# Designing a minibinder against a MerR family regulator

The target was a MerR family transcriptional regulator from Aquirhabdus.

Target sequence: MNISELARVTQTTTDTIRYYEKQGLLGTPKRQDNGYRFYKDDDVRHVKFIRSSQTLGFSLSEIKDIMPDVLDGKFGRMEIEKRLAAKIDQIDQKITALYAMRKELTDTFSVLTCPVDTSLSIAAVTR

Starting binder sequence: GGDGIDLWMNIQRRILRRIIRRNYREARRFLRLFRRYVERNGFNRRLRGLLREFFDYAFEVIDVFVRTFGEDDEIRRLRRRLRRLYRRFERIRR

All structures and binding outcomes described here came from computational prediction, not from measurement.

## Step 1: Y57A+R67K

In the binder's second helix, Tyr57 lay against target Ile91, Asp92 and Lys94 and hydrogen-bonded to Asp92, while Arg67 only grazed the target. The mutations were predicted to leave affinity about unchanged, so the starting design remained the current lead. Ala57 scarcely reached target Ile95, and Lys67 stayed peripheral. The tyrosine's contacts therefore seemed dispensable here.

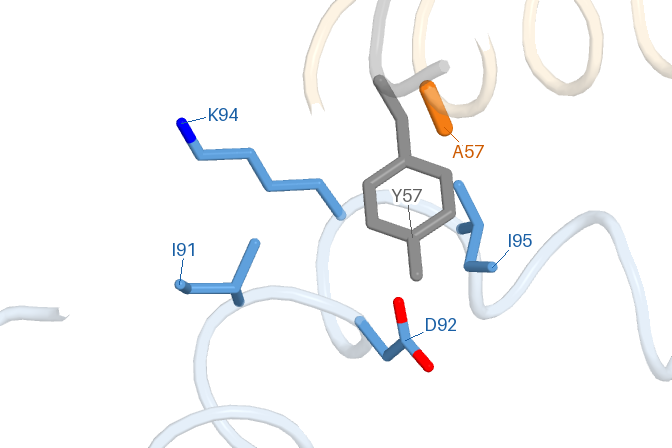
Y57A near target Ile91, Asp92, Lys94 and Ile95, with the old side chain gray, the new one orange and target residues blue. Here and below, any dashes link polar atoms that lie close in one sampled model; the text goes by what most predictions agree on, which may be fewer bonds.

## Step 2: W8I+L47F+R67M

Binder Trp8, in the first helix, filled a largely hydrophobic pocket that included target Phe49, Phe58, Ile66, Val70, Phe75, Ile80 and Leu84. Binder Leu47 touched target Glu104, and Arg67 sat at the margin. The variant was predicted to stick far worse than the current lead and was dropped. No reliable pose emerged. Losing the large indole ring was a plausible cause, though the mutations were not tested separately.

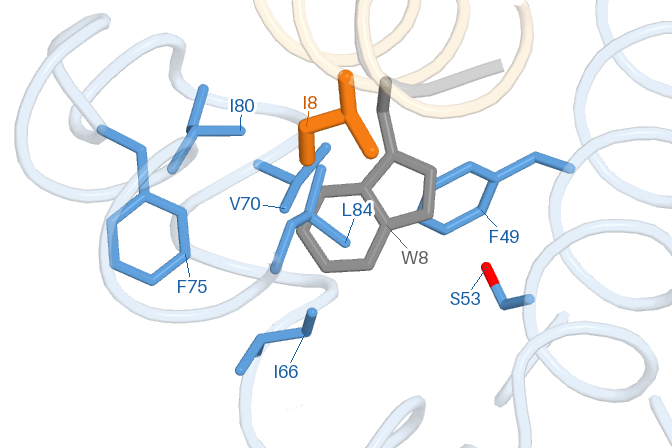
W8I among target Phe49, Ile66, Val70, Phe75, Ile80 and Leu84.

## Step 3: I15M+I19L

Binder Ile15 contacted target Leu84 and Ile88, and Ile19, a turn further along, contacted Ile88 and Val125. With both mutations, the binder was predicted to bind more readily and became the current lead. Met15 kept the old contacts and added target Glu81 and Ala85, whereas Leu19 only brushed the surface. Methionine's longer, flexible chain may have fitted the target helix better.

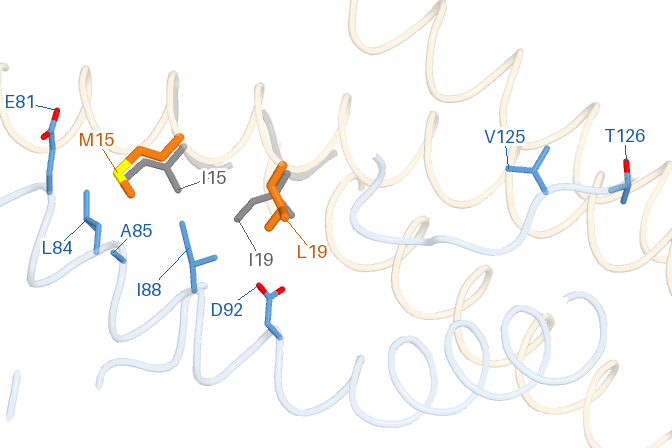
I15M+I19L beside target Glu81, Leu84, Ala85, Ile88 and Val125.

## Step 4: D6Y+E53W+Y57F

Binder Asp6 formed a salt bridge with target Arg45, Glu53 barely met Ala97, and Tyr57 hydrogen-bonded to target Asp92 amid Ile91, Lys94 and Ile95. Predicted binding went down, and the lead stood. Tyr6 still hydrogen-bonded to target Arg45, Trp53 rested on Lys94 and Ile95, and Phe57 kept only Ile91. Since alanine had been tolerated at binder position 57, the lost charge pair or the bulky Trp53 seemed likelier causes.

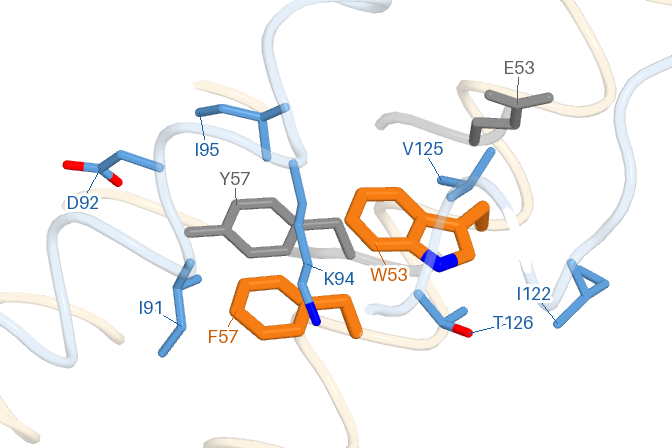
Y57F and E53W near target Ile91, Asp92, Lys94 and Ile95.

## Step 5: W8F+Q12M

Binder Trp8 occupied its pocket, and nearby Gln12 leaned on target Leu56 and Leu84. The mutations severely compromised predicted affinity and were discarded. Met12 retained both leucine contacts, but Phe8 no longer reached target Phe58, Phe75 or Arg83. The smaller ring probably underfilled the pocket, although Met12 may have contributed.

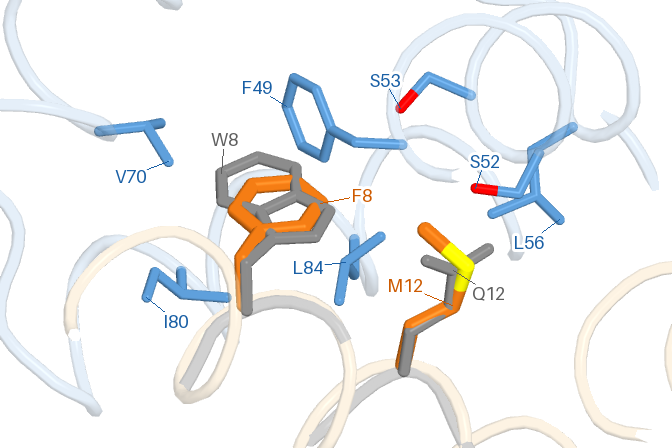
W8F+Q12M with target Phe49, Ser52, Leu56, Val70, Ile80 and Leu84.

## Step 6: Q12I+R36L

Binder Gln12 touched target Leu56 and Leu84, and Arg36 lay against Phe109. This binder was expected to stick far worse than the current lead and was set aside. Both new residues kept those partners, though binder Ile5 lost target Phe49 and Met15 lost Glu81. These changes hardly explained so large a drop. Both nonpolar replacements of Gln12 had now appeared in poor variants, hinting that its polar amide mattered.

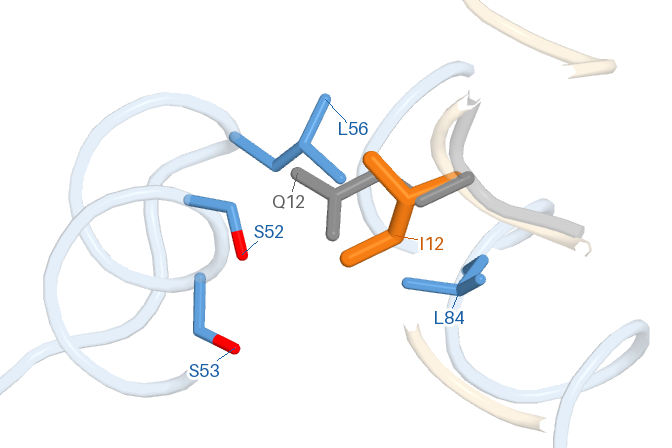
Q12I beside target Ser52, Ser53, Leu56 and Leu84.

## Step 7: D6Q+M15K

Binder Asp6 paired with target Arg45, and Met15 covered Glu81, Leu84, Ala85 and Ile88. With these mutations, the modelled binder bound less readily, so the lead was kept. Gln6 found no stable partner, Lys15 lost target Ala85, and the pose shifted. Removing a salt bridge and placing a charge on a mostly nonpolar patch could each have been costly.

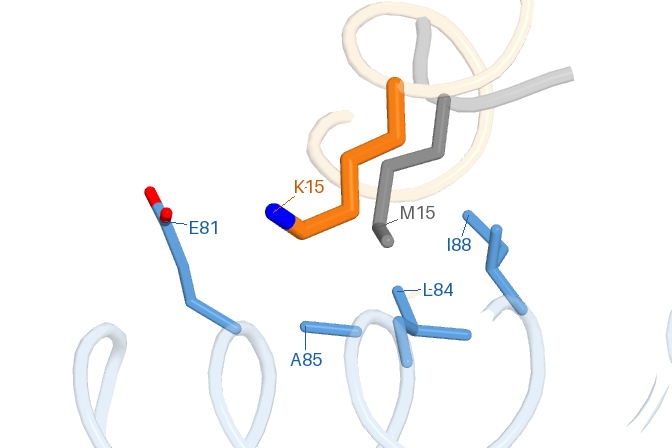
M15K against target Glu81, Leu84, Ala85 and Ile88.

## Step 8: F30Y+L33A

Late in the binder's first helix, Phe30 contacted target Leu98, Met101 and Arg102, while Leu33 contacted Leu105 and Phe109. The prediction was that binding fell, and neither mutation was kept. Tyr30 hydrogen-bonded to target Arg102 and reached Leu105 and Val116 but left Leu98; Ala33 retained only Phe109. The new hydrogen bond apparently did not make up for the altered packing.

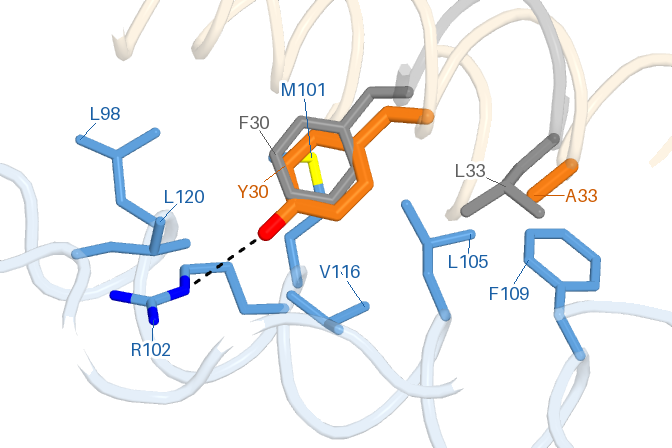
F30Y+L33A near target Leu98, Met101, Arg102, Leu105 and Phe109.

## Step 9: I5M+F30Q+T68A

Binder Ile5 touched target His46, Phe49 and Leu71, Phe30 touched Leu98, Met101 and Arg102, and Thr68 touched Ser52. The mutations boosted predicted affinity, and all were carried into the new lead. Met5 extended to target Arg45, Met67 and Val70, Gln30 kept Leu98 and Met101, and Ala68 stayed on Ser52. Binder Gln12 also gained a hydrogen bond to the backbone of target Ser52. Fuller packing by Met5 or closer seating near that serine may have helped, but no mutation was isolated.

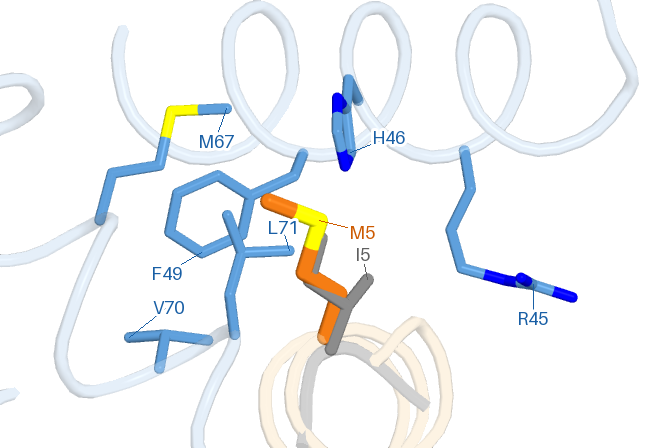
I5M among target Arg45, His46, Phe49, Met67, Val70 and Leu71.

## Step 10: W8F+V64I+R67K

Binder Trp8 filled its pocket, Val64 rested on target Thr55, and Arg67 skimmed Arg51 and Thr55. The variant was predicted to stick far worse than the current lead and was abandoned. Ile64 kept its contact and Lys67 stayed marginal, but Phe8 again missed target Phe58, Phe75 and Arg83. Seeing this with Gln12 intact strengthened the inference that the pocket needed tryptophan.

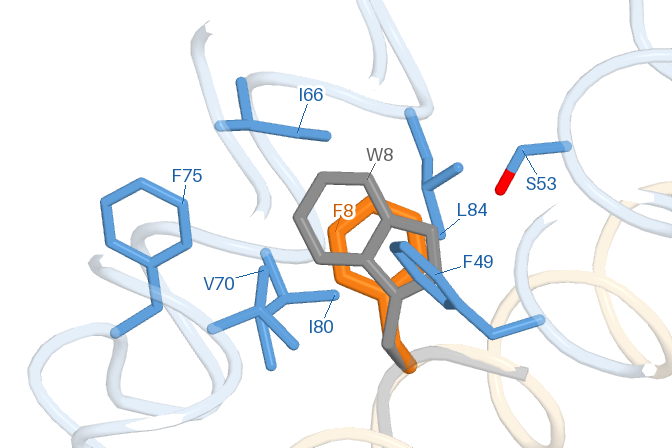
W8F with target Phe49, Ile66, Val70, Phe75, Ile80 and Leu84.

## Step 11: E26N+R67K

Binder Glu26 touched target Leu98 and formed a salt bridge with Arg102, while Arg67 remained at the rim. So mutated, the binder was expected to bind less readily, and the lead was unchanged. Asn26 hydrogen-bonded to target Tyr99 instead, and Lys67 made no lasting contact. Because R67K had been tolerated in step 1, the missing salt bridge was the likelier cause.

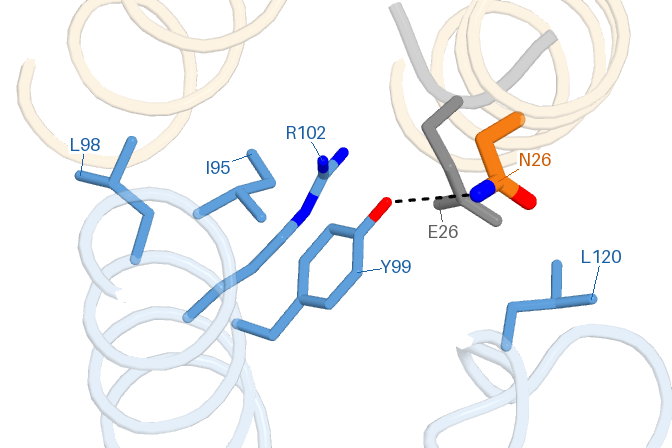
E26N near target Leu98, Tyr99 and Arg102.

## Step 12: R29E+V64I

Binder Arg29 sat close to the like-charged target Arg102, and Val64 touched Thr55. Predicted binding went up, making this variant the current lead. Glu29 barely contacted target Arg102, and Ile64 remained on Thr55. Binder Gln30 gained a hydrogen bond to the backbone of target Leu98, and binder Phe34 met target Met101. Relief of charge repulsion was a reasonable explanation, though the larger Ile64 may also have helped.

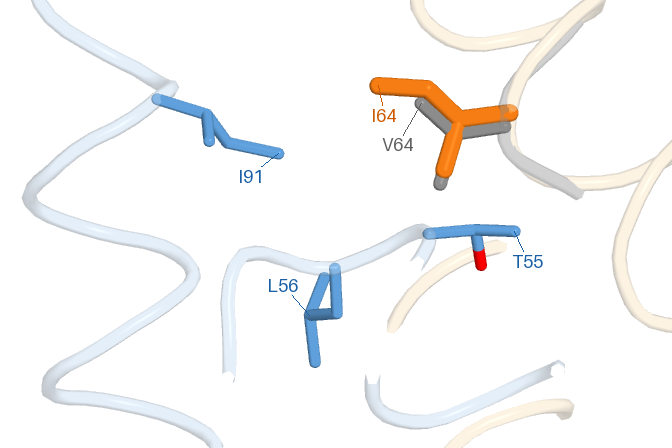
V64I beside target Thr55, Leu56 and Ile91.

## Step 13: R22L+R67Q

Binder Arg22 formed a salt bridge with target Asp92 and lay on Ile95, while Arg67 grazed Gln11 and Thr55. The mutations sharply compromised predicted affinity and were not retained. Gln67 settled on target Thr55, but Leu22 only brushed Ser119 and Ala124. The pose moved, and binder Glu26 lost its salt bridge to target Arg102. Arg22 had probably helped hold the helix in register.

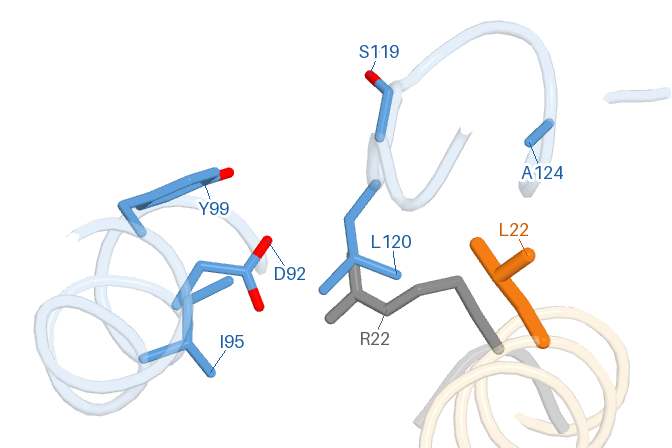
R22L with target Asp92, Ile95, Ser119 and Ala124.

## Step 14: I11A+E26D+Q30Y

Binder Ile11 contacted target Arg77, Ile80, Glu81 and Leu84. Binder Glu26 paired with target Arg102, and Gln30 hydrogen-bonded to the Leu98 backbone. The modelled binder stuck far worse than the current lead, which stayed in place. Ala11 and Asp26 scarcely reached the target, and Tyr30 packed without the hydrogen bond. Each loss may have counted, and Asp26 suggested that the right charge also needed enough reach.

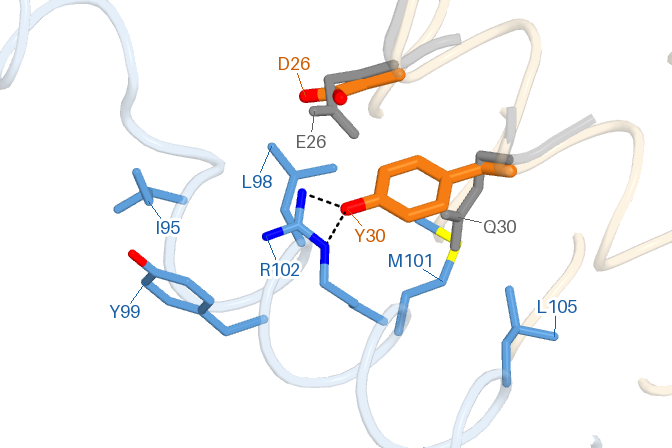
Q30Y and E26D near target Leu98, Tyr99, Met101 and Arg102.

## Step 15: I11T+L51I

Binder Ile11 lay across target Arg77, Ile80, Glu81 and Leu84, and Leu51 in the second helix touched Met101. With these mutations, the binder was predicted to bind less readily, and the lead stood. Thr11 lost target Arg77, while Ile51 left Met101 and barely reached Leu98. A smaller, more polar residue at position 11 and altered branching at 51 may both have loosened the packing.

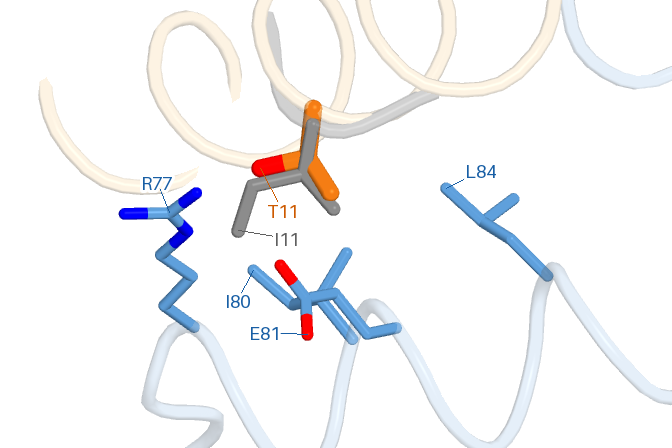
I11T against target Arg77, Ile80, Glu81 and Leu84.

## Step 16: L51M+E53G

Binder Leu51 touched target Met101, and Glu53 formed a salt bridge with Lys94. Predicted binding was essentially flat, so the lead was retained. Met51 preserved its contact, while Gly53 gave up the salt bridge. That charge pair seemed to add little, unless new hydrogen bonds from binder Glu26 to target Tyr99 and Arg102 offset its loss.

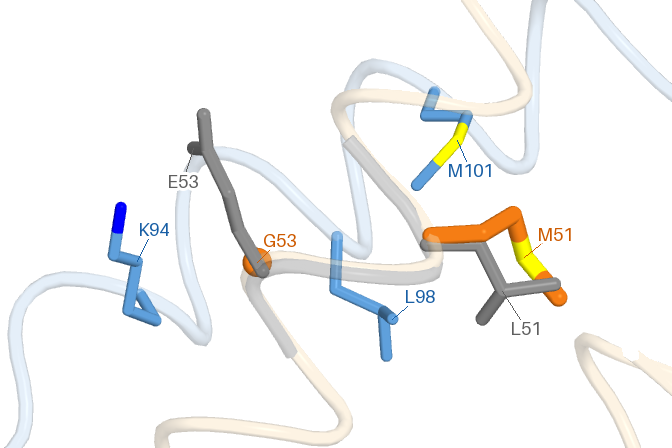
L51M+E53G near target Lys94, Leu98 and Met101.

## Step 17: F54W+R67K

Binder Phe54 rested on target Lys94, Ile95 and Leu98, and Arg67 skimmed Gln11 and Thr55. The mutations largely spared predicted affinity but did not displace the lead. Trp54 had the same partners, and Lys67 touched target Thr55 and made a backbone hydrogen bond with Arg51. The patch apparently had room for a larger ring without rewarding it.

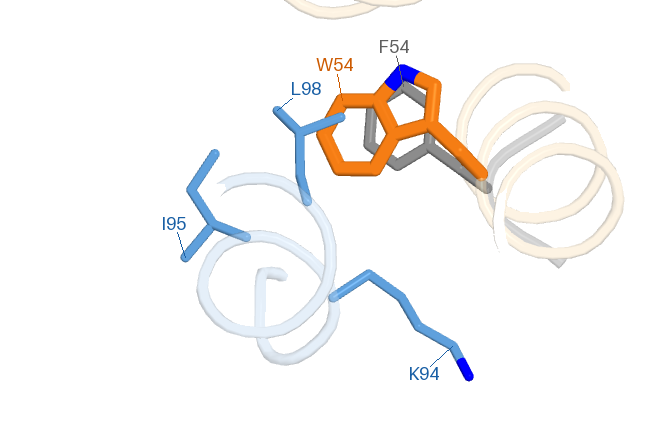
F54W against target Lys94, Ile95 and Leu98.

## The final design

The best design came from step 12 and carried I5M+I15M+I19L+R29E+F30Q+V64I+T68A. It was predicted to bind far better than the starting design, with a confidently modelled interface.

Final binder sequence: GGDGMDLWMNIQRRMLRRLIRRNYREAREQLRLFRRYVERNGFNRRLRGLLREFFDYAFEVIDIFVRAFGEDDEIRRLRRRLRRLYRRFERIRR

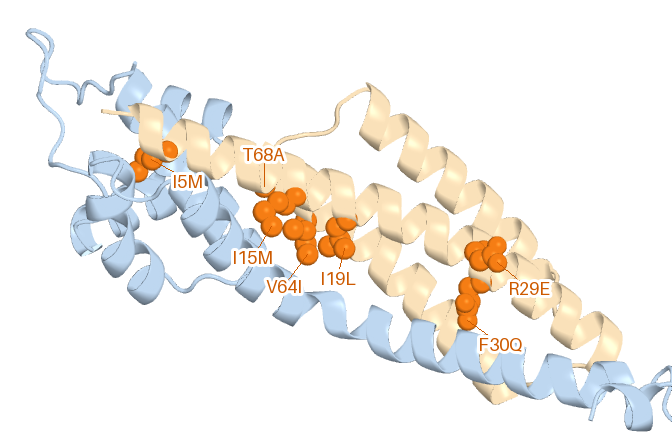
The final complex, with the target pale blue, the binder pale orange and side chains that differ from the start as orange spheres.

## What this target wants from a binder

Because mutations came in groups, preferences at single positions remained inferences. The predictions most clearly favored tryptophan at binder position 8, in the pocket lined by target Phe49, Phe58, Phe75 and their neighbors. Around it, they favored methionine at binder positions 5 and 15, isoleucine at 11, and glutamine at 12, which could hydrogen-bond to target Ser52.

They also favored complementary charges along the first helix: binder Asp6 with target Arg45, Arg22 with Asp92, and Glu26 with Arg102. Near that last arginine, the best design had glutamate at binder position 29 and glutamine at 30. The second helix was more forgiving, tolerating Met51, Gly53, Trp54, Ala57 and Lys67.

The predictions argued against shrinking binder residues 8 or 11, making 12 nonpolar, putting lysine at 15 or tyrosine at 30, and removing or shortening the first helix's salt-bridging side chains.